# Redesigning a Helical Minibinder Against a COQ10 START-Domain Protein

The target is a coenzyme Q-binding COQ10 START domain-containing protein from Gammaproteobacteria. The binder is a minibinder of 80 residues. Every structure and every binding outcome below comes from computation; none has been measured in a laboratory.

Target sequence: MPVQQTSRLLPYRSDQLFQLVLDIEHYPEFVPGYRRARIVRRGDDALDVEQTVGFGPATFTFHSTAEFQAPARIFIRATDGPFRRLDVEWRFVEEAGGCRVSAETHYQLHGLLAPVLAGWLDFLVPRLLDAFAARAAKLYAAEA

Starting binder sequence: PPELSREELRQFFRFLQFALSIAEALGYSPEEKAELKRRLASYHPDLAELIALIDDAKERAGDEESESEAEALFDARYPD

Predicted starting complex, target first:
Amino acid sequence: MPVQQTSRLLPYRSDQLFQLVLDIEHYPEFVPGYRRARIVRRGDDALDVEQTVGFGPATFTFHSTAEFQAPARIFIRATDGPFRRLDVEWRFVEEAGGCRVSAETHYQLHGLLAPVLAGWLDFLVPRLLDAFAARAAKLYAAEA
Amino acid sequence: PPELSREELRQFFRFLQFALSIAEALGYSPEEKAELKRRLASYHPDLAELIALIDDAKERAGDEESESEAEALFDARYPD
């Protein structure tokens, strides 16, 4: 089962970056490929999310649960769409100079597309934090 | 390499359209996009042809209608 890990030190507080990552309904505004995201159930420390990713007729809808311990961690799980299993752990650790945001992804893919999708995900994952960093700059740099 | 059915080719085609569109939206350089296309094409000989159809559709229709043009080119190349 592939494991991808990425991290970035960003000059913001952990609560700011935690809120950015948890604000899933706004991902279509800045995460490339997100077409729609809707929180379909809210719990005390969990969200159930329905999301559609893709371009034109090439779209995939899947459901995930985000469980969280504010402001330090978000755990995301999915078992539908292209994923036999998807587990993502986000961590937010305050360090000198800001907050280290990290994401660790474990996935199992099924079906014909699995090896191609895996190769594409390996190519994509290092760039996804760029989208979040750019959004953080738009949201939070004016507050400095 | 294993022969792909029309339904399997369409699944790859739609995934390739998605994958390349994401790379474009993330601002990958022309060199990075070319490398991605080479890696995706390496999994099966038919994938290079599917990528060529996607590129042809984009050249013909531009960004606004390239996805529906791509589906039309696929249907013409791989008829029922």

The site on the target is largely greasy. Its core is a helix that presents P115, V116, W120, F123 and L124, with R127 adding a positive charge near one end. The loop residues L112 and L113 lie just before this helix, and a second surface around P32, F55, G56 and P57 borders it.

The starting binder covers this site mainly with its first two helices. In helix 1, F12 and F15 lie against L112, L113 and V116, while F18, A19 and I22 gather around W120 and F55. Y28, in the loop after helix 1, sits by F123 and R127. In helix 2, E32 forms a salt bridge with R127, and Y43 meets P115 and V116.

In what follows, the incumbent is the best design so far. Each mutant is built from it and compared with it. Before reading each outcome, try to predict it from the chemistry.

## 1. Y to F at position 28

The incumbent here is the starting design. Its Y28 touches F123 and R127 of the target, and its side chain hydrogen-bonds to the backbone of F123. The substitution keeps the aromatic ring but removes the hydroxyl.

The mutant should bind the target more avidly than the incumbent, according to the prediction, and it becomes the new incumbent. F28 still touches F123 and R127 and now reaches W120 as well. Elsewhere, the binder's R39 gains a salt bridge with the target's D122. A likely reason is that a purely nonpolar ring suits these aromatic neighbors well enough to outweigh the lost hydrogen bond.

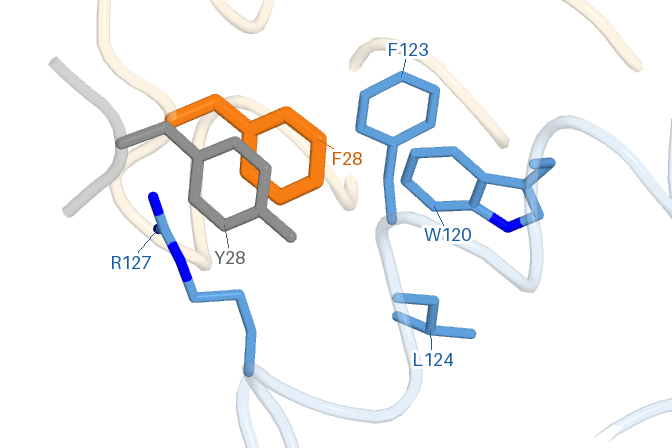
Close-up of Y to F at position 28, with the old side chain in gray, the new one in orange, and target residues W120, F123, L124 and R127 in blue. Dashes in these pictures mark polar contacts in a single prediction; the text goes by what most predictions agree on, which may be fewer bonds.

## 2. Q to L at position 11

Q11 lies in helix 1 and has no steady contact with the target. The substitution replaces a polar side chain with a nonpolar one of similar size.

Consider this exchange, which is predicted to improve binding; the mutant replaces the incumbent. L11 now rests against the target's L113. The gain probably reflects one greasy side chain meeting another where the polar one found no partner.

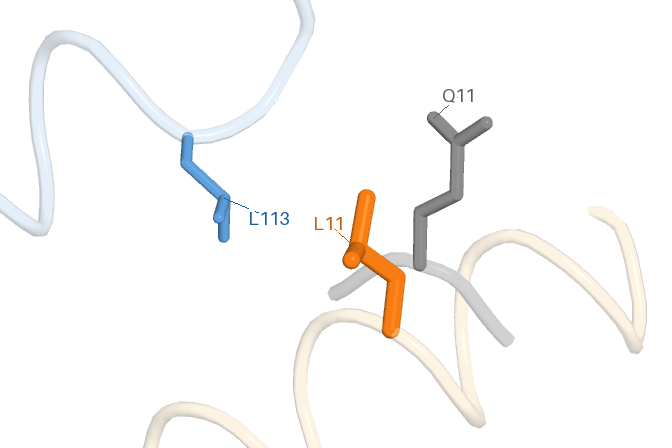
Close-up of Q to L at position 11, with target residue L113 drawn.

## 3. F to L at position 12

F12, one helical turn along from E8, touches L112, L113 and V116. Leucine stays nonpolar but is smaller and has no ring.

What happens to predicted binding with this substitution is that it goes down sharply, so the incumbent stays. The modelled complex is too uncertain for the contacts of L12 to be read. One inference is that leucine fills this greasy site less fully than phenylalanine.

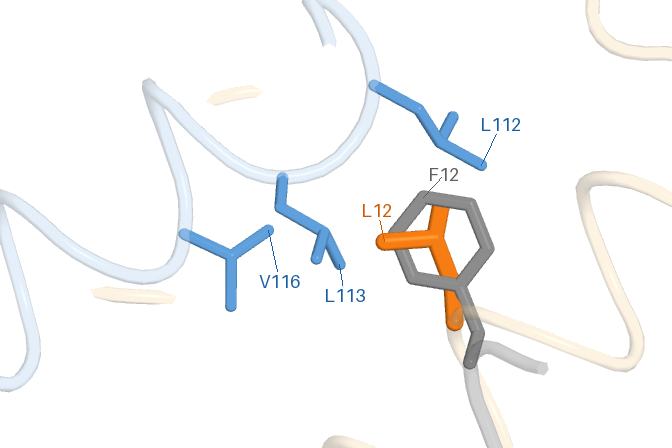
Close-up of F to L at position 12, with target residues L112, L113 and V116 drawn.

## 4. F to K at position 15

F15 faces L113, V116, L117 and W120, all nonpolar or aromatic. The substitution puts a positively charged side chain among them.

The computed outcome is a large loss of binding to the target, and the incumbent is kept. No reliable placement emerges for this mutant, so its contacts cannot be described. The likely problem is a charge set among greasy residues with no acidic partner listed nearby.

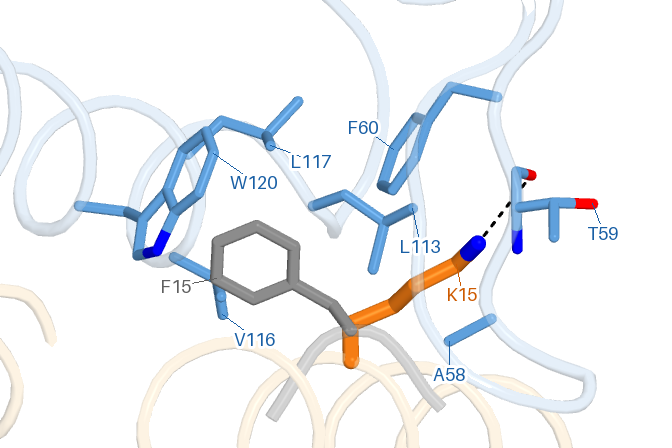
Close-up of F to K at position 15, with target residues A58, T59, F60, L113, V116, L117 and W120 drawn.

## 5. F to L at position 28

This substitution returns to the loop position of the first mutant. In the incumbent, F28 touches F123 and R127. Leucine keeps the greasy character and gives up the ring.

The mutant should bind the target less avidly than the incumbent, by the model's estimate, and it is set aside. L28 keeps F123 but loses R127. Two contacts elsewhere also vanish: the salt bridge from R39 to D122, and the contact between L40 and V116. Losing the aromatic ring is a plausible cause, since the change from Y to F preserved it.

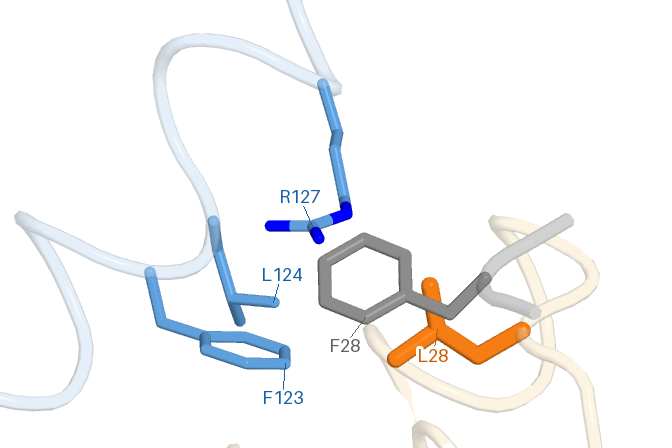
Close-up of F to L at position 28, with target residues F123, L124 and R127 drawn.

## 6. L to N at position 40

L40 sits in helix 2 and touches V116 and W120. Asparagine is similar in size but polar.

Consider this substitution, which is predicted to worsen binding, and by a wide margin; the incumbent remains. N40 forms a hydrogen bond with W120 and stays in contact with it, but V116 is lost. Helix 1 rearranges too: L16 and L20 gain W120, F18 loses it, I22 trades it for L124, and F15 loses L113. The new hydrogen bond seems not to repay the cost of a polar group in a greasy spot.

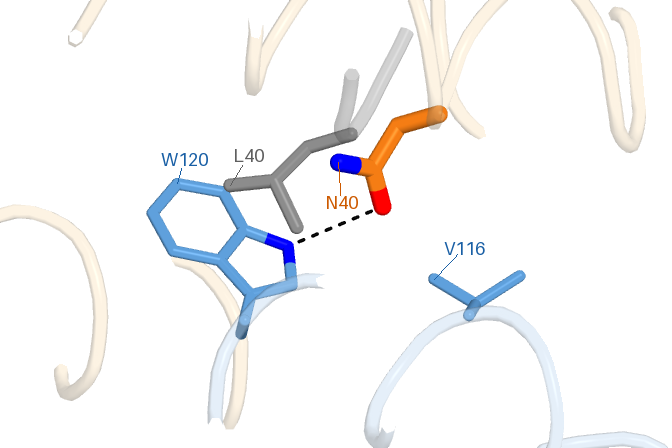
Close-up of L to N at position 40, with target residues V116 and W120 drawn.

## 7. L to I at position 40

The same leucine, again touching V116 and W120, is now exchanged for isoleucine. Size and polarity hardly change; only the branching of the side chain differs.

What happens to binding with this substitution, in the prediction, is that it goes down, again by a large amount. The incumbent stays. I40 keeps V116 but loses W120. Elsewhere, A25 gains F55, E8 loses L112, and I22 loses P32. Greasiness alone therefore seems not to be enough here, though these modest contact changes do not fully explain so large a drop.

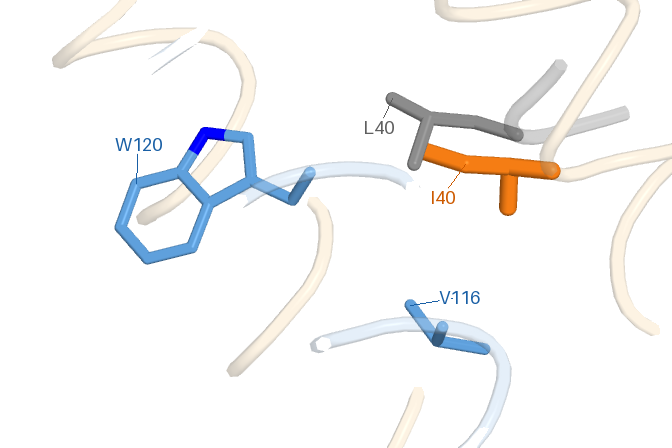
Close-up of L to I at position 40, with target residues V116 and W120 drawn.

## 8. E to H at position 32, with Y to K at position 43

Two residues of helix 2 change together. E32 forms a salt bridge with R127, and Y43 lies against P115 and V116. The first substitution removes a negative charge, and the second replaces an aromatic ring with a positive charge.

The expected outcome of the pair is a large loss of binding to the target, so the incumbent holds. The modelled complex is not trustworthy enough to give contacts. Losing the acidic partner of R127 and placing a charge by P115 and V116 could each contribute, but the two effects cannot be separated.

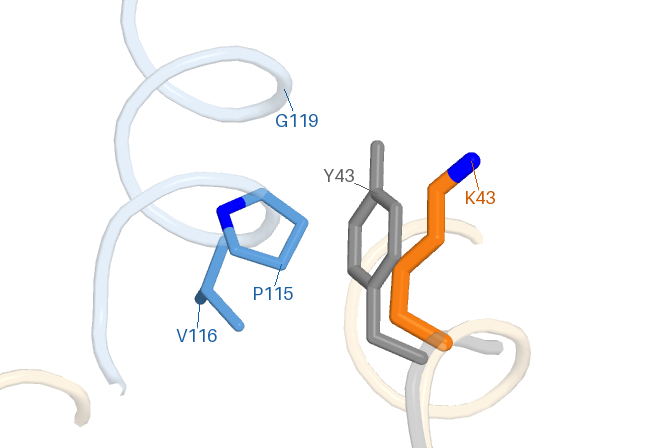
Close-up of Y to K at position 43, the mutant laid onto the earlier design's pose, with target residues P115, V116 and G119 drawn.

## 9. A to V at position 19

A19 is a small residue in helix 1, resting against W120. Valine is also nonpolar but bulkier.

The mutant should bind the target much less avidly than the incumbent, as modelled, and is not carried forward. Its position on the target is left unsettled, so no new contacts can be given. The added bulk may be more than the space beside W120 allows.

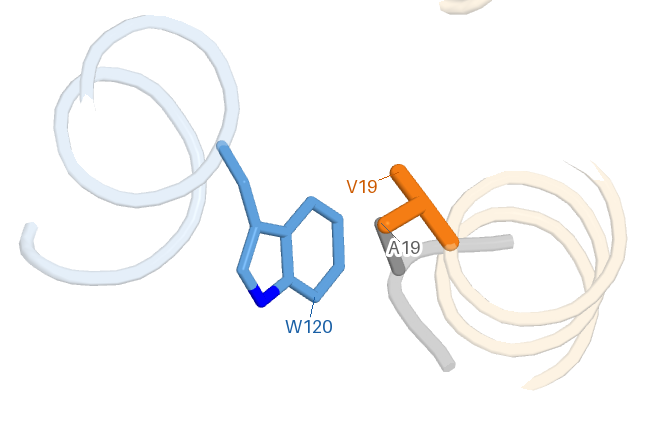
Close-up of A to V at position 19, with target residue W120 drawn.

## 10. F to A at position 18

F18, the neighbor of A19, touches V53, G54 and W120 in the incumbent. The substitution strips a large aromatic side chain down to a single methyl group.

Consider this change, which is predicted to improve binding; the mutant becomes the incumbent. A18 touches only F55, and L26 loses its contact with R127. The contacts listed do not account for the gain. It may be that a small side chain simply fits better here than a bulky ring.

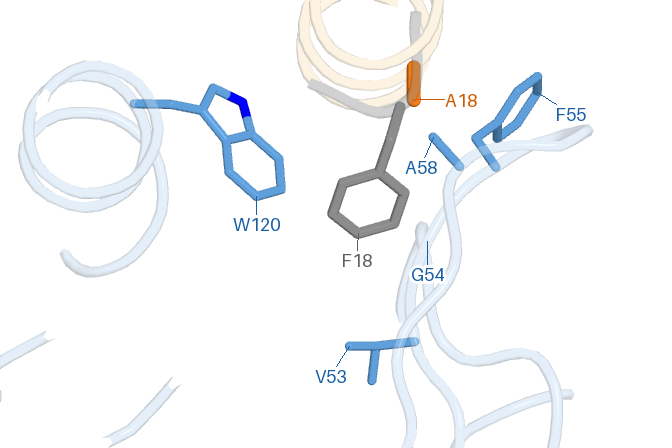
Close-up of F to A at position 18, with target residues V53, G54, F55, A58 and W120 drawn.

## 11. A to L at position 19, with F to L at position 28

A19 touches W120 and also hydrogen-bonds to it through its own backbone. F28 touches F123 and R127. One substitution adds bulk, and the other removes a ring.

What happens to predicted binding with this pair is that it goes down steeply, leaving the incumbent in place. The binder shifts on the target. L19 still touches W120, but the backbone hydrogen bond is gone, and L28 keeps only F123. L4 reaches H110, while R14 and F15 reach F60; E8 loses L112, and both L11 and F15 lose L113. Extra bulk at position 19 may drive the shift, but the pair does not isolate it.

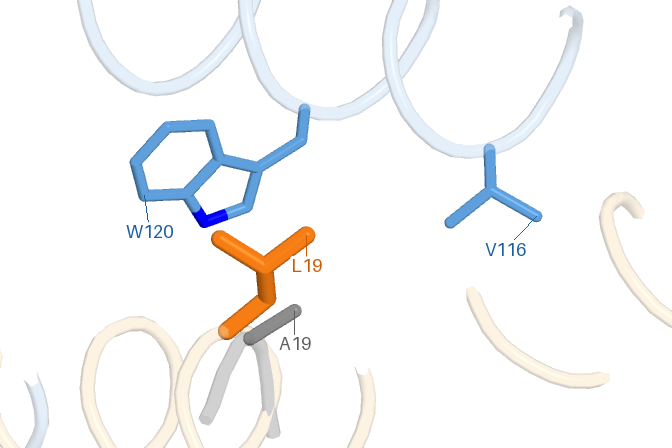
Close-up of A to L at position 19, the old binder laid onto the new pose, with target residues V116 and W120 drawn.

## 12. H to V at position 44

H44 lies in the loop after helix 2 and has no steady contact with the target. Valine is smaller and nonpolar.

The predicted outcome is a loss of binding to the target, and the incumbent stands. V44 also has no steady contact, while L47 gains one with V116. Nothing in these contacts explains the loss.

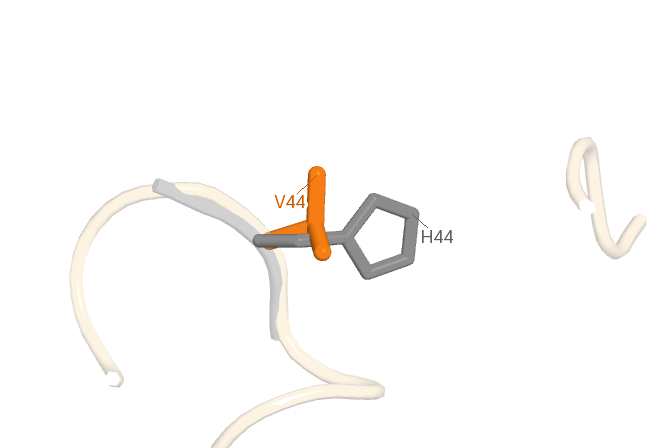
Close-up of H to V at position 44, with no target residue close enough to be drawn.

## 13. F to L at position 12

This substitution has been seen before, but the incumbent now carries A18. F12 still touches L112, L113 and V116.

The mutant should bind the target far less avidly than the incumbent, in the model's view, and is dropped. This time the contacts can be read: L12 keeps L112 and L113 but loses V116. L26 gains R127 and E67 gains P57, while A18 loses F55. The smaller side chain, without a ring, probably covers the greasy surface less well.

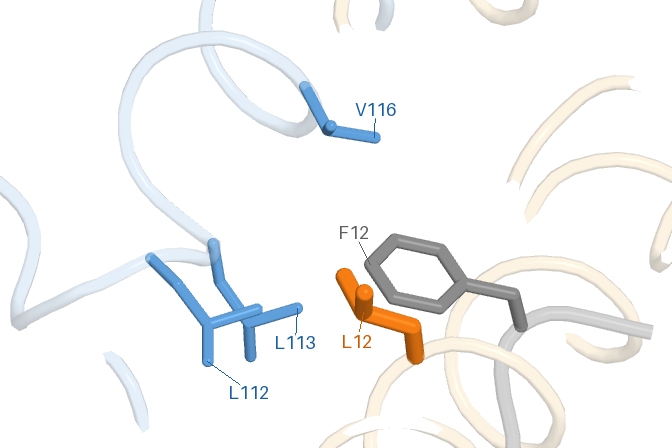
Close-up of F to L at position 12, with target residues L112, L113 and V116 drawn.

## 14. F to A at position 15

F15 touches L113, V116, L117 and W120. Alanine remains nonpolar but is far smaller.

Consider this substitution, which is predicted to leave binding about where it was; the incumbent is retained. A15 touches only V116. Around it, L16 gains V116, F12 trades V116 for P115, and A19 gains F55 but loses its backbone hydrogen bond to W120. L11 loses L113. Neighboring residues may compensate for the missing ring.

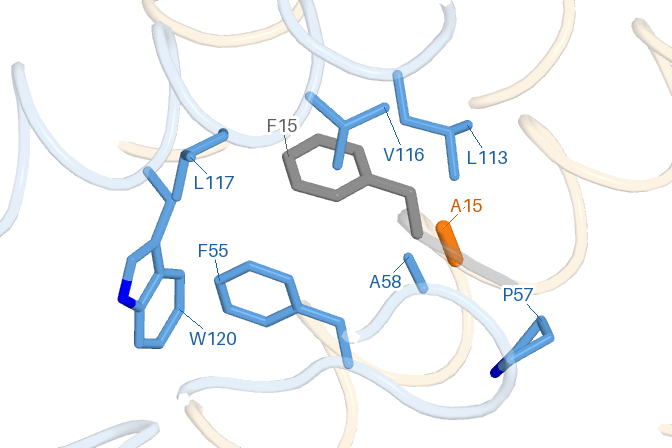
Close-up of F to A at position 15, with target residues F55, P57, A58, L113, V116, L117 and W120 drawn.

## 15. E to F at position 8, with F to Q at position 28

E8, near the start of helix 1, touches L112. F28 touches F123 and R127. The first substitution swaps an acid for an aromatic ring, and the second swaps a ring for a polar side chain.

What happens to binding with this pair, as computed, is that it goes down heavily. The incumbent stays, and the new contacts are too uncertain to report. The lost ring at position 28 is a reasonable suspect, but the effect of the change at position 8 remains unknown.

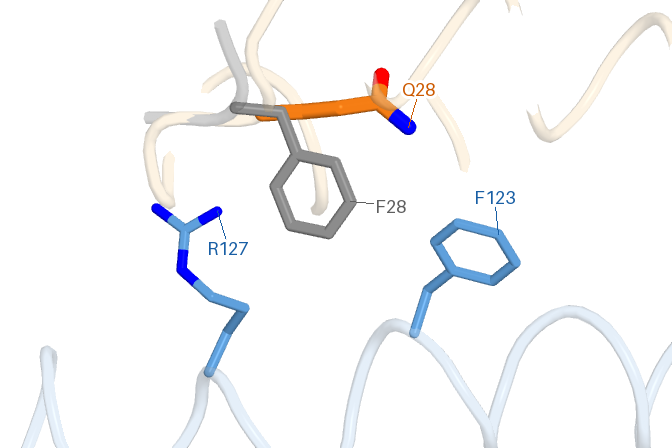
Close-up of F to Q at position 28, the mutant laid onto the earlier design's pose, with target residues F123 and R127 drawn.

## 16. S to D at position 21

S21 is a small polar residue in helix 1, touching F55. Aspartate brings a negative charge.

The expected outcome is no real change in binding to the target, so the incumbent is kept. D21 still touches F55, and E67 gains P57. The charge finds no listed partner, which may be why it brings no benefit.

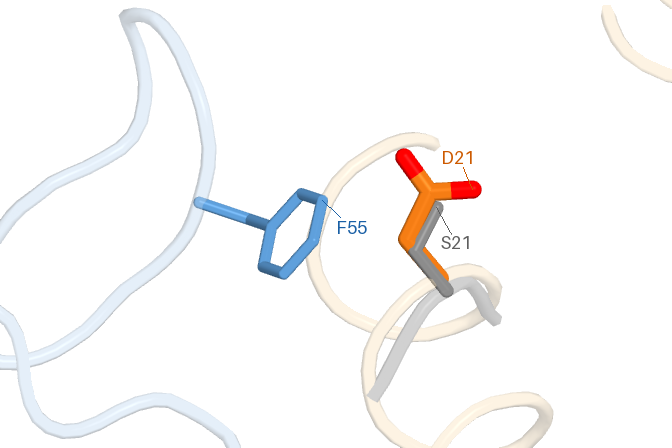
Close-up of S to D at position 21, with target residue F55 drawn.

## 17. F to A at position 15, with I to E at position 22

F15 touches L113, V116, L117 and W120. I22, further along helix 1, touches P32, G33, F55 and W120. One substitution trims a ring, and the other replaces a greasy side chain with an acidic one.

The mutant should bind the target more avidly than the incumbent, the prediction says, and it takes over. E22 forms a salt bridge with R35, hydrogen-bonds to the backbone of G56, and still touches F55 and W120. A15 touches L113 and V116. F12 gains P115, L16 gains V116, and L11 moves from L113 to L112; A19 loses its backbone hydrogen bond to W120, and S21 loses F55. Because F to A at position 15 alone made little difference to the same incumbent, the new charge pairing is the likelier source of the gain.

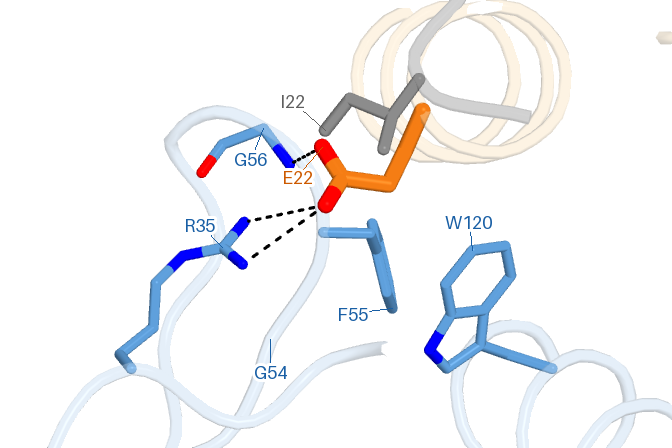
Close-up of I to E at position 22, the old binder laid onto the new pose, with target residues R35, G54, F55, G56 and W120 drawn.

## 18. R to K at position 39, with L to F at position 40

R39 touches D122 and F123 and forms a salt bridge with D122, although its positive charge also lies close to that of R127. L40 touches V116 and G119. The pair keeps the charge at position 39 and enlarges the greasy side chain at position 40.

Consider this pair, which is predicted to leave binding much as it was; the incumbent is not replaced. K39 touches G119, D122 and F123, but its salt bridge with D122 is no longer present. F40 keeps V116 and G119 and adds W120, and E35 gains a salt bridge with R127. These gains and losses may offset one another.

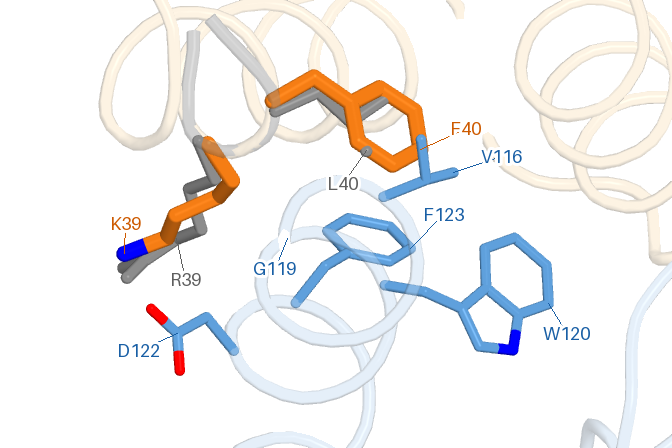
Close-up of R to K at position 39 and L to F at position 40, with target residues V116, G119, W120, D122 and F123 drawn.

## The design that stands

The overall best is the mutant with A15 and E22, which also carries L11, A18 and F28 from earlier substitutions. It is predicted to bind far better than the starting design, and its modelled interface is confident.

Final binder sequence: PPELSREELRLFFRALQAALSEAEALGFSPEEKAELKRRLASYHPDLAELIALIDDAKERAGDEESESEAEALFDARYPD

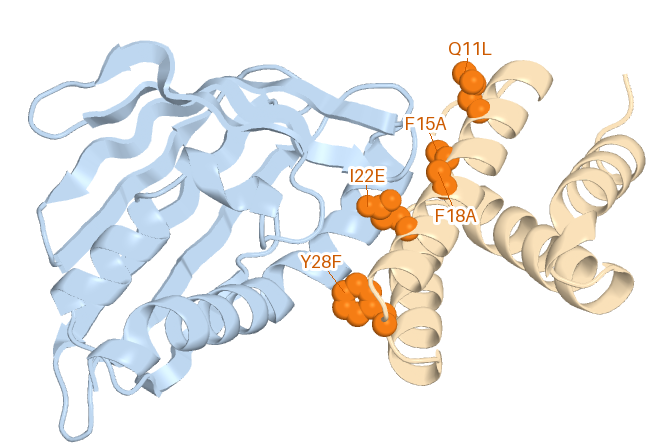
The whole final complex, with the target in pale blue, the binder in pale orange, and the side chains that differ from the start as orange spheres.

## What this target wants from a binder

The predictions favor a greasy first helix shaped to its surroundings. Position 12 wants phenylalanine against L112, L113 and V116, since leucine fares far worse in both attempts. Position 11 favors leucine over glutamine. Position 15 tolerates either phenylalanine or alanine, but not lysine.

Bulk has to be placed with care. Alanine is favored over phenylalanine at position 18. At position 19, beside W120, alanine is also the safe choice: valine fares far worse, and leucine fails in a pair that leaves its own effect uncertain.

Position 28 favors an aromatic ring by F123, with phenylalanine ahead of tyrosine and leucine behind. Position 40 favors leucine over isoleucine or asparagine. Phenylalanine may also serve there, though it is tested only alongside a change at position 39.

Charge helps where it finds a partner. Glutamate at position 22 appears to suit R35, although it is tested only together with alanine at position 15. E32 facing R127 and R39 facing D122 look worth keeping, but their roles are not isolated. What to avoid is an unpaired charge or polar group against the greasy surface, and added bulk beside W120. The unexplained loss at position 44 is a reminder that residues without target contacts can matter too.